A binder for this site on the regulatory protein RecX from Anaerococcus faces a mixed chemical problem. Aromatic and aliphatic side chains on the target's strands and loops lie among acidic groups, a lysine and exposed backbone, so a partner has to cover nonpolar surface while accommodating the polar groups around it. All structures here are computed, as is every verdict on whether binding strengthens, weakens or holds steady; nothing is measured.

Target sequence: MTYRTKQEEIRDFIALEIISGKLKDGDKLYAKTFFTNKFKVNPHYVDLAIASMIKAGFVFEAIDYYYIIANDDIIRRLKDEFSNRFINEFLDNMKSLGLDYDKALRLLEMRGMANG

Starting minibinder, 69 residues: MKYTEEEFRRHWELVRKVRRSGSEEAYRELGREALENPRAFKAITKMLSSKEKERLFEINPEVKEEVLQ

Structure prediction before any mutation:
Amino acid sequence: MTYRTKQEEIRDFIALEIISGKLKDGDKLYAKTFFTNKFKVNPHYVDLAIASMIKAGFVFEAIDYYYIIANDDIIRRLKDEFSNRFINEFLDNMKSLGLDYDKALRLLEMRGMANG
Amino acid sequence: MKYTEEEFRRHWELVRKVRRSGSEEAYRELGREALENPRAFKAITKMLSSKEKERLFEINPEVKEEVLQ
Repeated sequence: MTYRTKQEEIRDFIALEIISGKLKDGDKLYAKTFFTNKFKVNPHYVDLAIASMIKAGFVFEAIDYYYIIANDDIIRRLKDEFSNRFINEFLDNMKSLGLDYDKALRLLEMRGMANG
Repeated sequence: MKYTEEEFRRHWELVRKVRRSGSEEAYRELGREALENPRAFKAITKMLSSKEKERLFEINPEVKEEVLQ
């Protein structure tokens, strides 16, 4: 639904790998060529993404490598950010179908009862 | 003057020790390393969670004074 820039897509990819545990605290960040190949972007977008991740605190710059920082605070903040984003996207999509908050909540309750 | 891979590995290992043990001894060792130079201080404080930084400063009040500079 919401448009994302290429640097946001790269940033989100790394953040989700941290949340899932595929990237662990202290791991080396992938090489820039990994990102350019995977996302089909020029290196400028990779540089922007890395800068944003350093500013956000989950990437640390050393002389030869970038490293992942995934302490408990970082993981909690990333989970909160993505859960809030997904909830808002869900509610926005429901609203576009003519379903207000109360109806959307009821549908989630019915789905939760059905799944267990 | 730049932060090396060897420095990262050393500081990361100290952080892992505090996470594994939670001991005052591990926090004292980490605090001593944080005072060695500004690069160590910066890296260690970025690696730690807020709770871990609070405990680091509690056990090592001299590191807290470095923040105030």

The binder meets the target through two regions. Its opening loop and helix 1 face target residues 25–28 and 60–67, while helix 3, the following loop and the start of helix 4 run past target Phe60, Asn71 and Asp73. Each design makes one or more replacements in the running best binder and is compared with it.

Lys2→Leu, in the opening loop, leaves predicted binding essentially unchanged. Both side chains rest against target Ile63, which suggests that the hydrocarbon part of lysine serves this contact as well as leucine does. The starting design remains the running best.

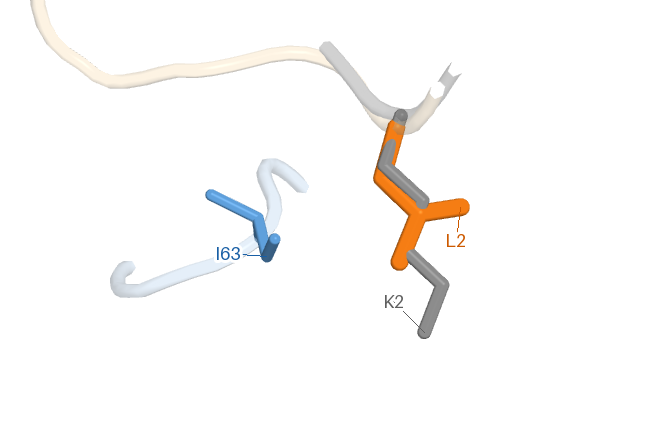
Lys2→Leu beside target Ile63, with the old side chain in gray, the new one in orange and the target in blue. These views use one predicted model apiece and draw its polar contacts as dashes; the text counts only contacts that most of the models share.

With Ser49→Tyr, in the loop between helices 3 and 4, the design is predicted to bind far more weakly. The serine lies against target Asn71, whereas the tyrosine variant cannot be placed on the target reliably, so its contacts are unknown. A large ring may not fit where this loop runs close to the target. Ser49 stays.

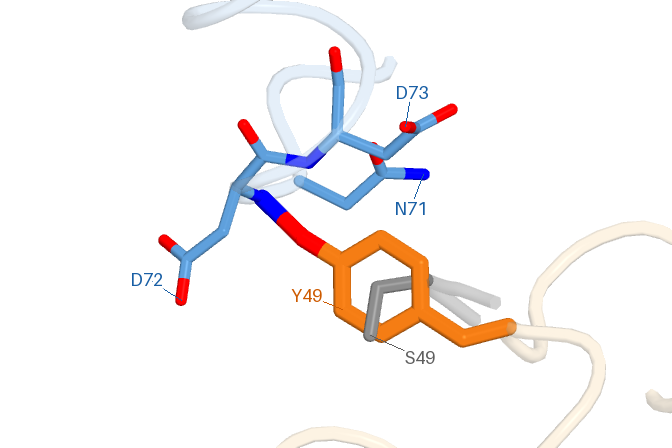
Ser49→Tyr with target Asn71, Asp72 and Asp73.

Pairing Lys46→Arg in helix 3 with Leu48→Ile in the following loop gives about the same predicted binding. Lys46 leans on target Phe60, while the arginine only grazes target Ile54, Ile69 and Asn71. Binder residue 48 keeps its hydrogen bond to target Asn71, as is reasonable for a bond made by the backbone. The lysine's contact with the ring thus appears dispensable, at least in this pairing. Neither replacement is kept.

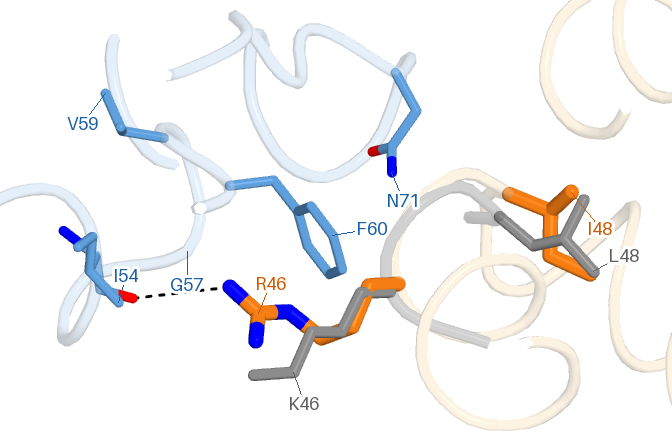
Lys46→Arg and Leu48→Ile with target Ile54, Gly57, Val59, Phe60 and Asn71.

Trp12→Met, in helix 1, yields a design predicted to bind more tightly. Methionine covers target Asp25 and Gly26, as tryptophan does, and the new contacts arise at its neighbors along the helix. Binder Phe8 now also reaches target Phe60 and Ile69, and binder Arg16 forms a hydrogen bond to the backbone of target Asp25. A slim, flexible side chain plausibly lets the helix settle against the target better than a rigid indole allows. This design becomes the running best.

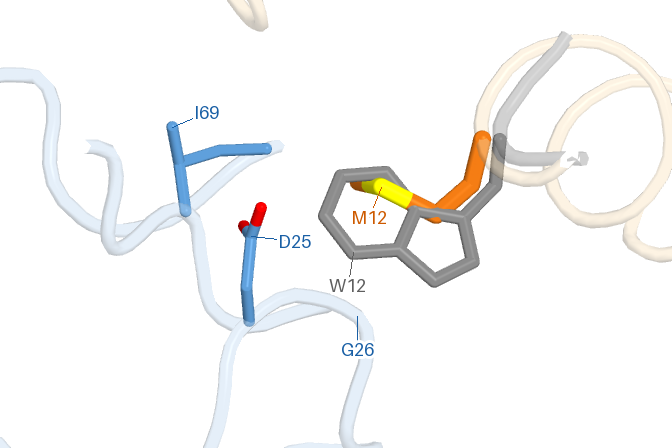
Trp12→Met with target Asp25, Gly26 and Ile69.

A design combining Arg19→Tyr in helix 1 with Lys46→Phe in helix 3 is predicted to bind much more weakly. In the running best, Arg19 forms a salt bridge with target Asp25 and Lys46 touches target Phe60; the variant has no dependable bound arrangement. Tyrosine cannot supply the positive charge, and phenylalanine may crowd the target's ring, but the two effects cannot be separated. Both replacements are discarded.

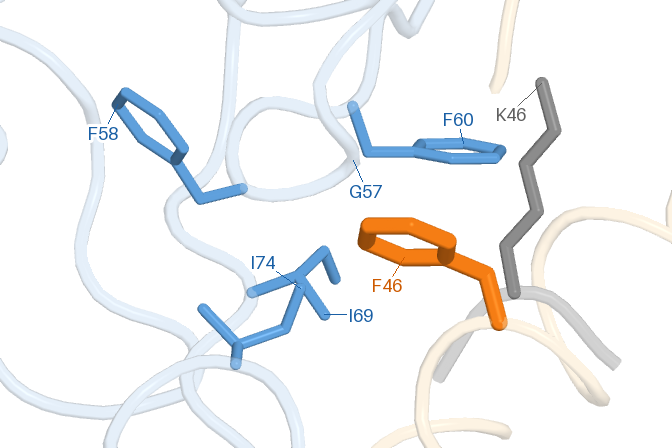
Lys46→Phe, overlaid on the earlier design's pose, with target Gly57, Phe58, Phe60, Ile69 and Ile74.

When Thr4→Val, Met12→His, Met47→Glu and Ser50→Arg are made together, predicted binding falls sharply. Beforehand, Thr4 in the opening loop touches target Ile63, and Met12 covers target Asp25 and Gly26. Met47 in helix 3 bonds through its backbone to target Asn71, and Ser50 in helix 4 hydrogen bonds to target Asp73 through both backbone and side chain. The variant's position on the target is uncertain. Losing the serine hydroxyl or bringing a carboxylate near nonpolar target surface could each be costly, though no single replacement can be blamed. None is retained.

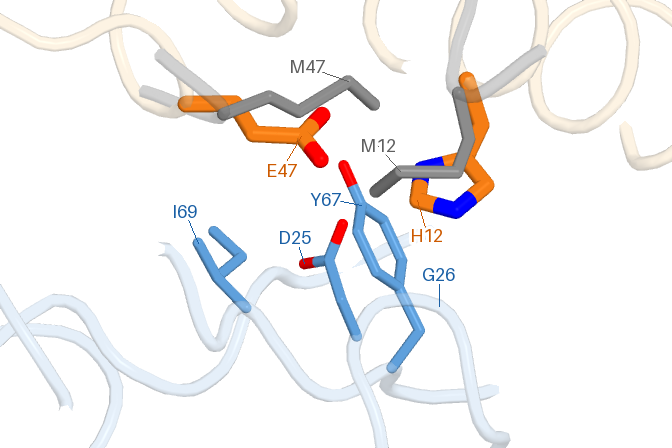
Met12→His and Met47→Glu with target Asp25, Gly26, Tyr67 and Ile69.

The design carrying Met12→Arg alone is predicted to bind more weakly. Arginine still touches target Gly26 and adds a hydrogen bond to the backbone of target Asp25. However, binder Arg16 loses its own bond to that backbone, and binder Phe8 loses target Phe60 and Ile69. These are the very contacts that arrive with methionine, supporting the inference that position 12 matters through how it seats the rest of helix 1. Met12 is kept.

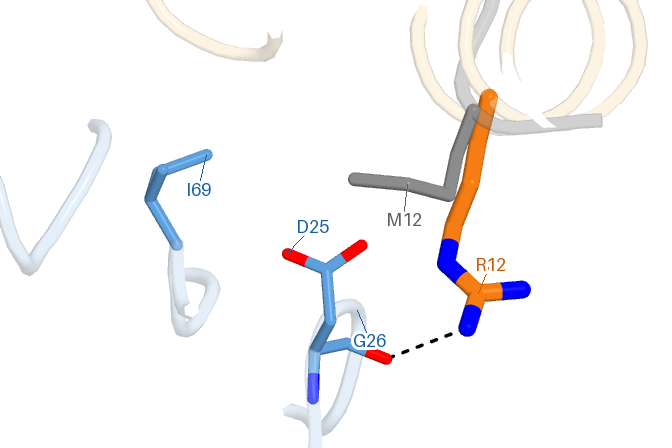
Met12→Arg with target Asp25, Gly26 and Ile69.

After Phe8→Ser in helix 1, the binder is predicted to bind far more weakly. The phenyl ring nestles among target Gly26, Phe60, Tyr67 and Ile69, and no trustworthy complex emerges with serine in its place. A small polar side chain would probably leave this hydrophobic patch uncovered. The running best stands.

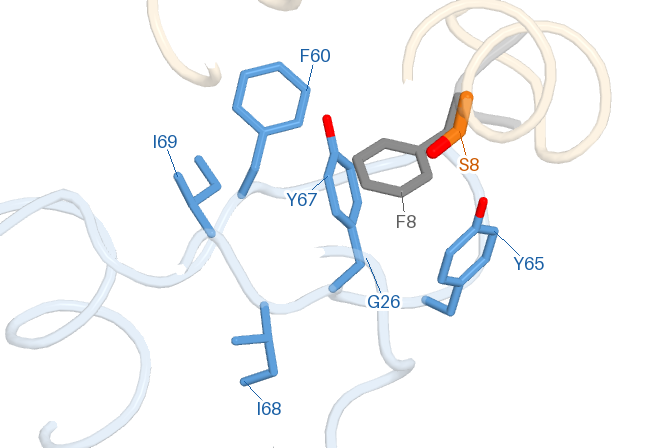
Phe8→Ser with target Gly26, Phe60, Tyr65, Tyr67, Ile68 and Ile69.

Lys2→Ser, Thr4→Ser, Lys46→Pro and Leu68→Arg together bring a large drop in predicted binding. Lys2 and Thr4 both touch target Ile63, Lys46 touches target Phe60, and Leu68 in helix 5 has no persistent partner on the target. The variant cannot be positioned with confidence. The serines offer less nonpolar surface, and proline, which lacks a backbone NH, may distort helix 3 just before the residues that bond to target Asn71. These remain possibilities, and all four replacements are dropped.

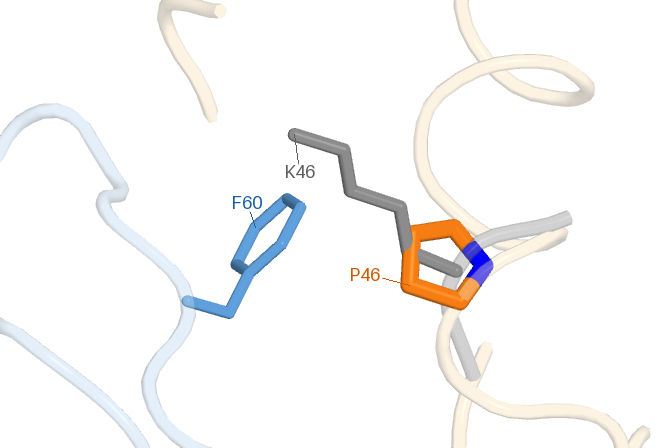
Lys46→Pro with target Phe60.

Glu5→Val, near the start of helix 1, gives a design predicted to bind more weakly. Valine preserves the contact with target Tyr65 but cannot form the glutamate's salt bridge with target Lys28. Since the packing survives, the missing charge pair is the likely cause. Glu5 stays.

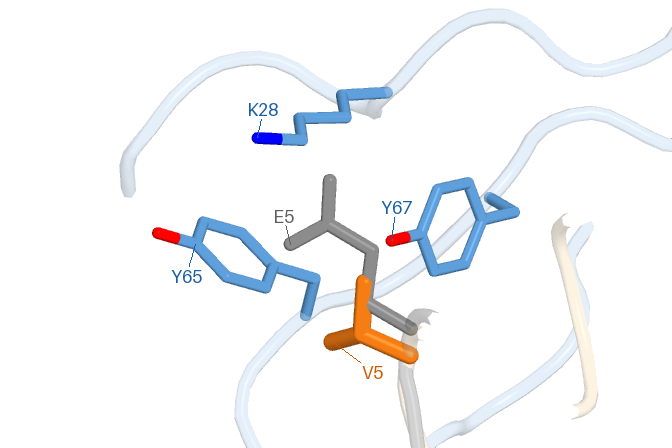
Glu5→Val with target Lys28, Tyr65 and Tyr67.

With Met47→Tyr at the end of helix 3, the design is predicted to bind much more weakly. Met47 hydrogen bonds to target Asn71 through its backbone, and the variant has no reliable placement. Tyrosine could in principle make the same bond, so that contact does not explain the result. The stiff ring may fit poorly against the target or within the binder itself. The replacement is not kept.

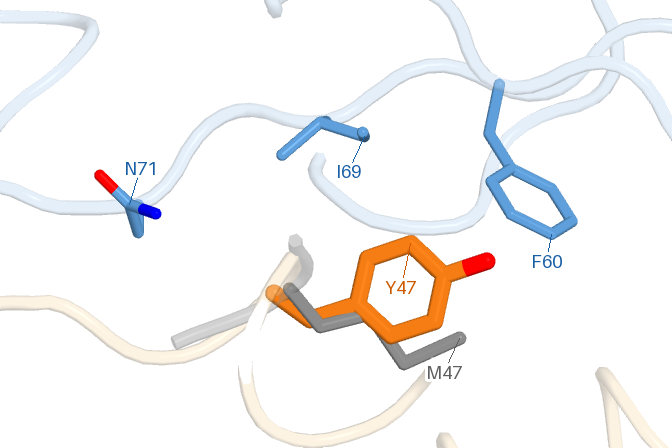
Met47→Tyr with target Phe60, Ile69 and Asn71.

A design with Asn37→Ser, Phe41→Ala, Glu66→Arg and Val67→Ala is predicted to bind more tightly. Binder position 37 lies in a loop, 41 in helix 3, and 66 and 67 in helix 5, and none has a lasting contact with the target before or after. The contacts therefore leave the gain unexplained. An effect on the binder's own helix packing is conceivable, but it cannot be assigned to any one replacement. All four join Met12 in the new running best.

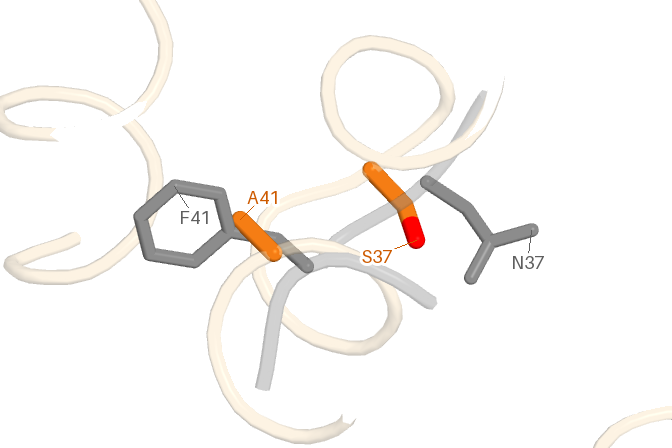
Asn37→Ser and Phe41→Ala, with no target residue near enough to be drawn.

Phe8→Asn produces a design predicted to bind far more weakly. The ring that contacts target Gly26, Phe60, Tyr67 and Ile69 gives way to a polar amide, and the bound geometry becomes uncertain. Asparagine is larger than serine yet fares similarly, consistent with a need for broad nonpolar surface here. Phe8 is retained.

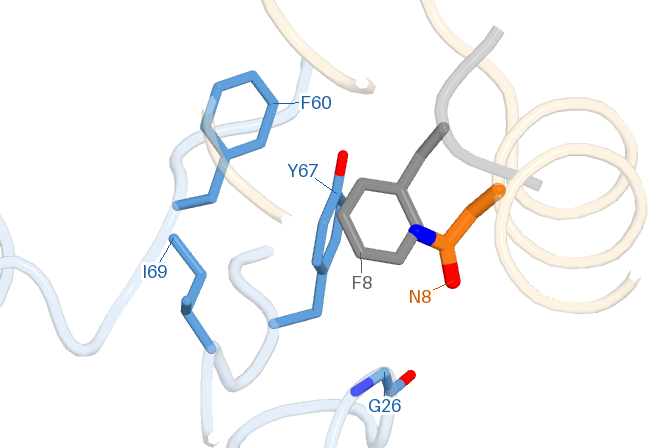
Phe8→Asn with target Gly26, Phe60, Tyr67 and Ile69.

Combining Glu5→Trp with Phe8→Val weakens predicted binding greatly. The pair removes both the charge that meets target Lys28 and the ring that sits among target Gly26, Phe60, Tyr67 and Ile69, and no new contacts can be assigned reliably. Valine, although hydrophobic, may be too short to span this patch, but the accompanying tryptophan prevents a firm conclusion. Neither replacement is carried forward.

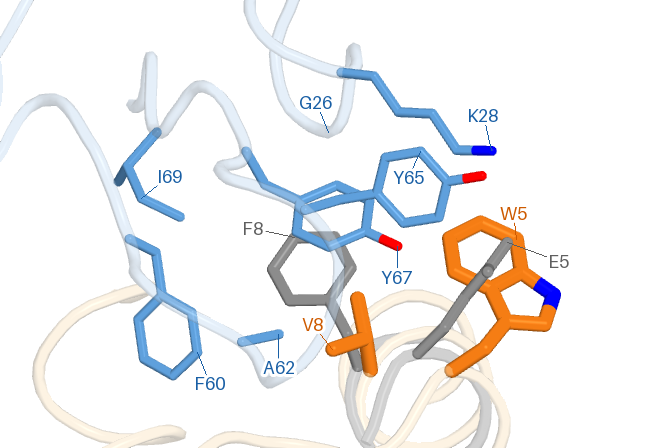
Glu5→Trp and Phe8→Val, overlaid on the earlier design's pose, with target residues including Lys28, Phe60, Tyr65, Tyr67 and Ile69.

With Ala43→Val in helix 3 and Ser49→Val in the following loop, the binder is predicted to bind much more weakly. Val43 still touches target Phe60, and Val49 adds target Asp72 to the serine's current partners, Asn71 and Asp73. Elsewhere, binder Thr4 gains packing against target Ile63, binder Glu5 reaches target Tyr67, and the backbone of binder Lys46 bonds to target Asn71. At the same time, binder Phe8 loses target Ile69 and binder Lys46 loses target Phe60. Additional contacts thus need not mean a better fit. The branched side chains may shift the binder on the hydrophobic patch, or Val49 may suit its polar surroundings poorly. Both replacements are set aside.

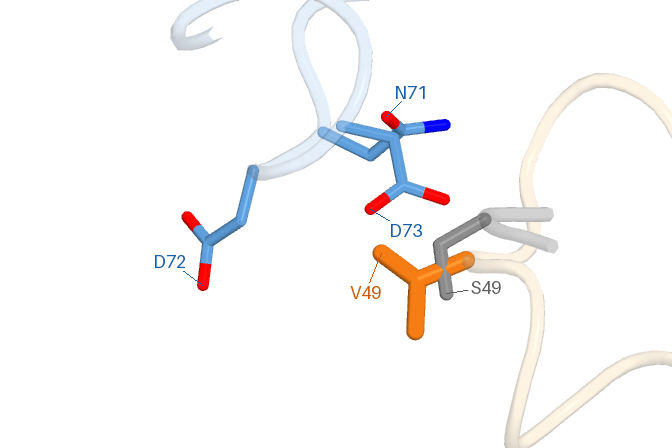
Ser49→Val with target Asn71, Asp72 and Asp73.

His11→Ser in helix 1 and Thr45→Ile in helix 3 give a design predicted to bind more tightly. Neither position keeps a regular contact with the target in either form. Binder Lys2, however, now lies against target Glu61 and Ala62 and forms a salt bridge with that glutamate, while binder Arg9 no longer sits close to the like charge of target Lys28. The pair may act indirectly, adjusting the binder so that its charges are better placed, although their separate contributions are unknown. Both are kept.

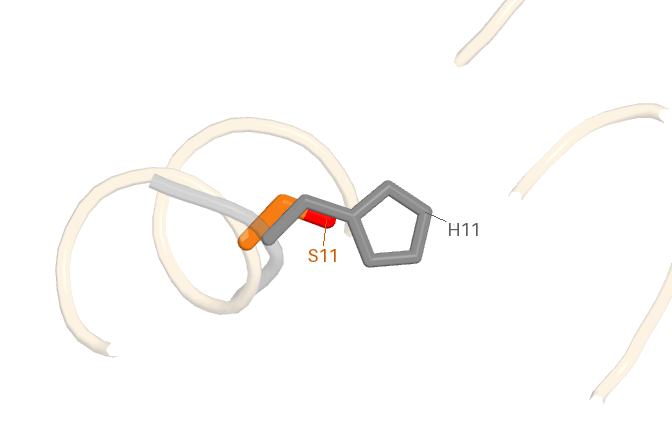
His11→Ser, with no target residue near enough to be drawn.

This design is the best overall and is predicted to bind far more tightly than the starting binder, with a confidently modelled interface. It carries His11→Ser, Trp12→Met, Asn37→Ser, Phe41→Ala, Thr45→Ile, Glu66→Arg and Val67→Ala. Of the new residues, only Met12 consistently touches the target.

Final sequence: MKYTEEEFRRSMELVRKVRRSGSEEAYRELGREALESPRAAKAIIKMLSSKEKERLFEINPEVKERALQ

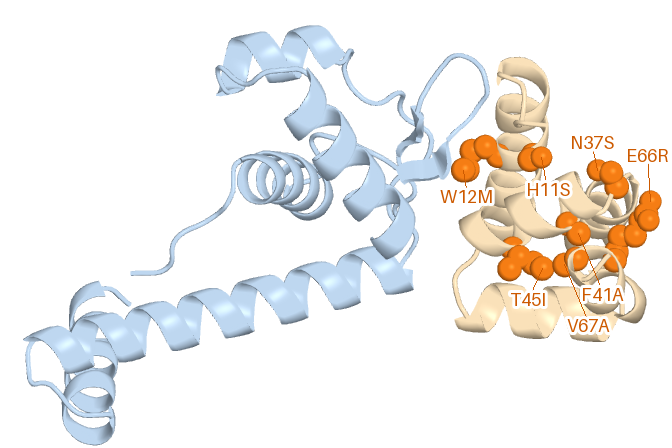
The whole final complex, with the target in pale blue, the binder in pale orange and the side chains that differ from the start as orange spheres.

For this target, the predictions favor a hydrophobic center flanked by matched charges. Binder position 8 does best with phenylalanine, spanning target Gly26, Phe60, Tyr67 and Ile69, and position 12 with a flexible, nonpolar methionine in preference to tryptophan or arginine. An acidic residue at binder position 5 is favored opposite target Lys28. The best model also pairs binder Lys2 with target Glu61, and binder Arg16 and Arg19 with target Asp25, although the value of each is not isolated.

Backbone hydrogen bonds complete the modelled interface, linking binder Tyr3 to target Ile63, binder Met47 and Leu48 to target Asn71, and binder Ser50 to target Asp73. Around helix 3 and the loop after it, the predictions favor keeping the binder's Met47 and small Ser49 and, on the weaker evidence of combined replacements, Ala43 and Ser50. They disfavor small polar residues at binder position 8, loss of the charge at 5, and tyrosine at 47 or 49, and they suggest caution with proline or phenylalanine at 46.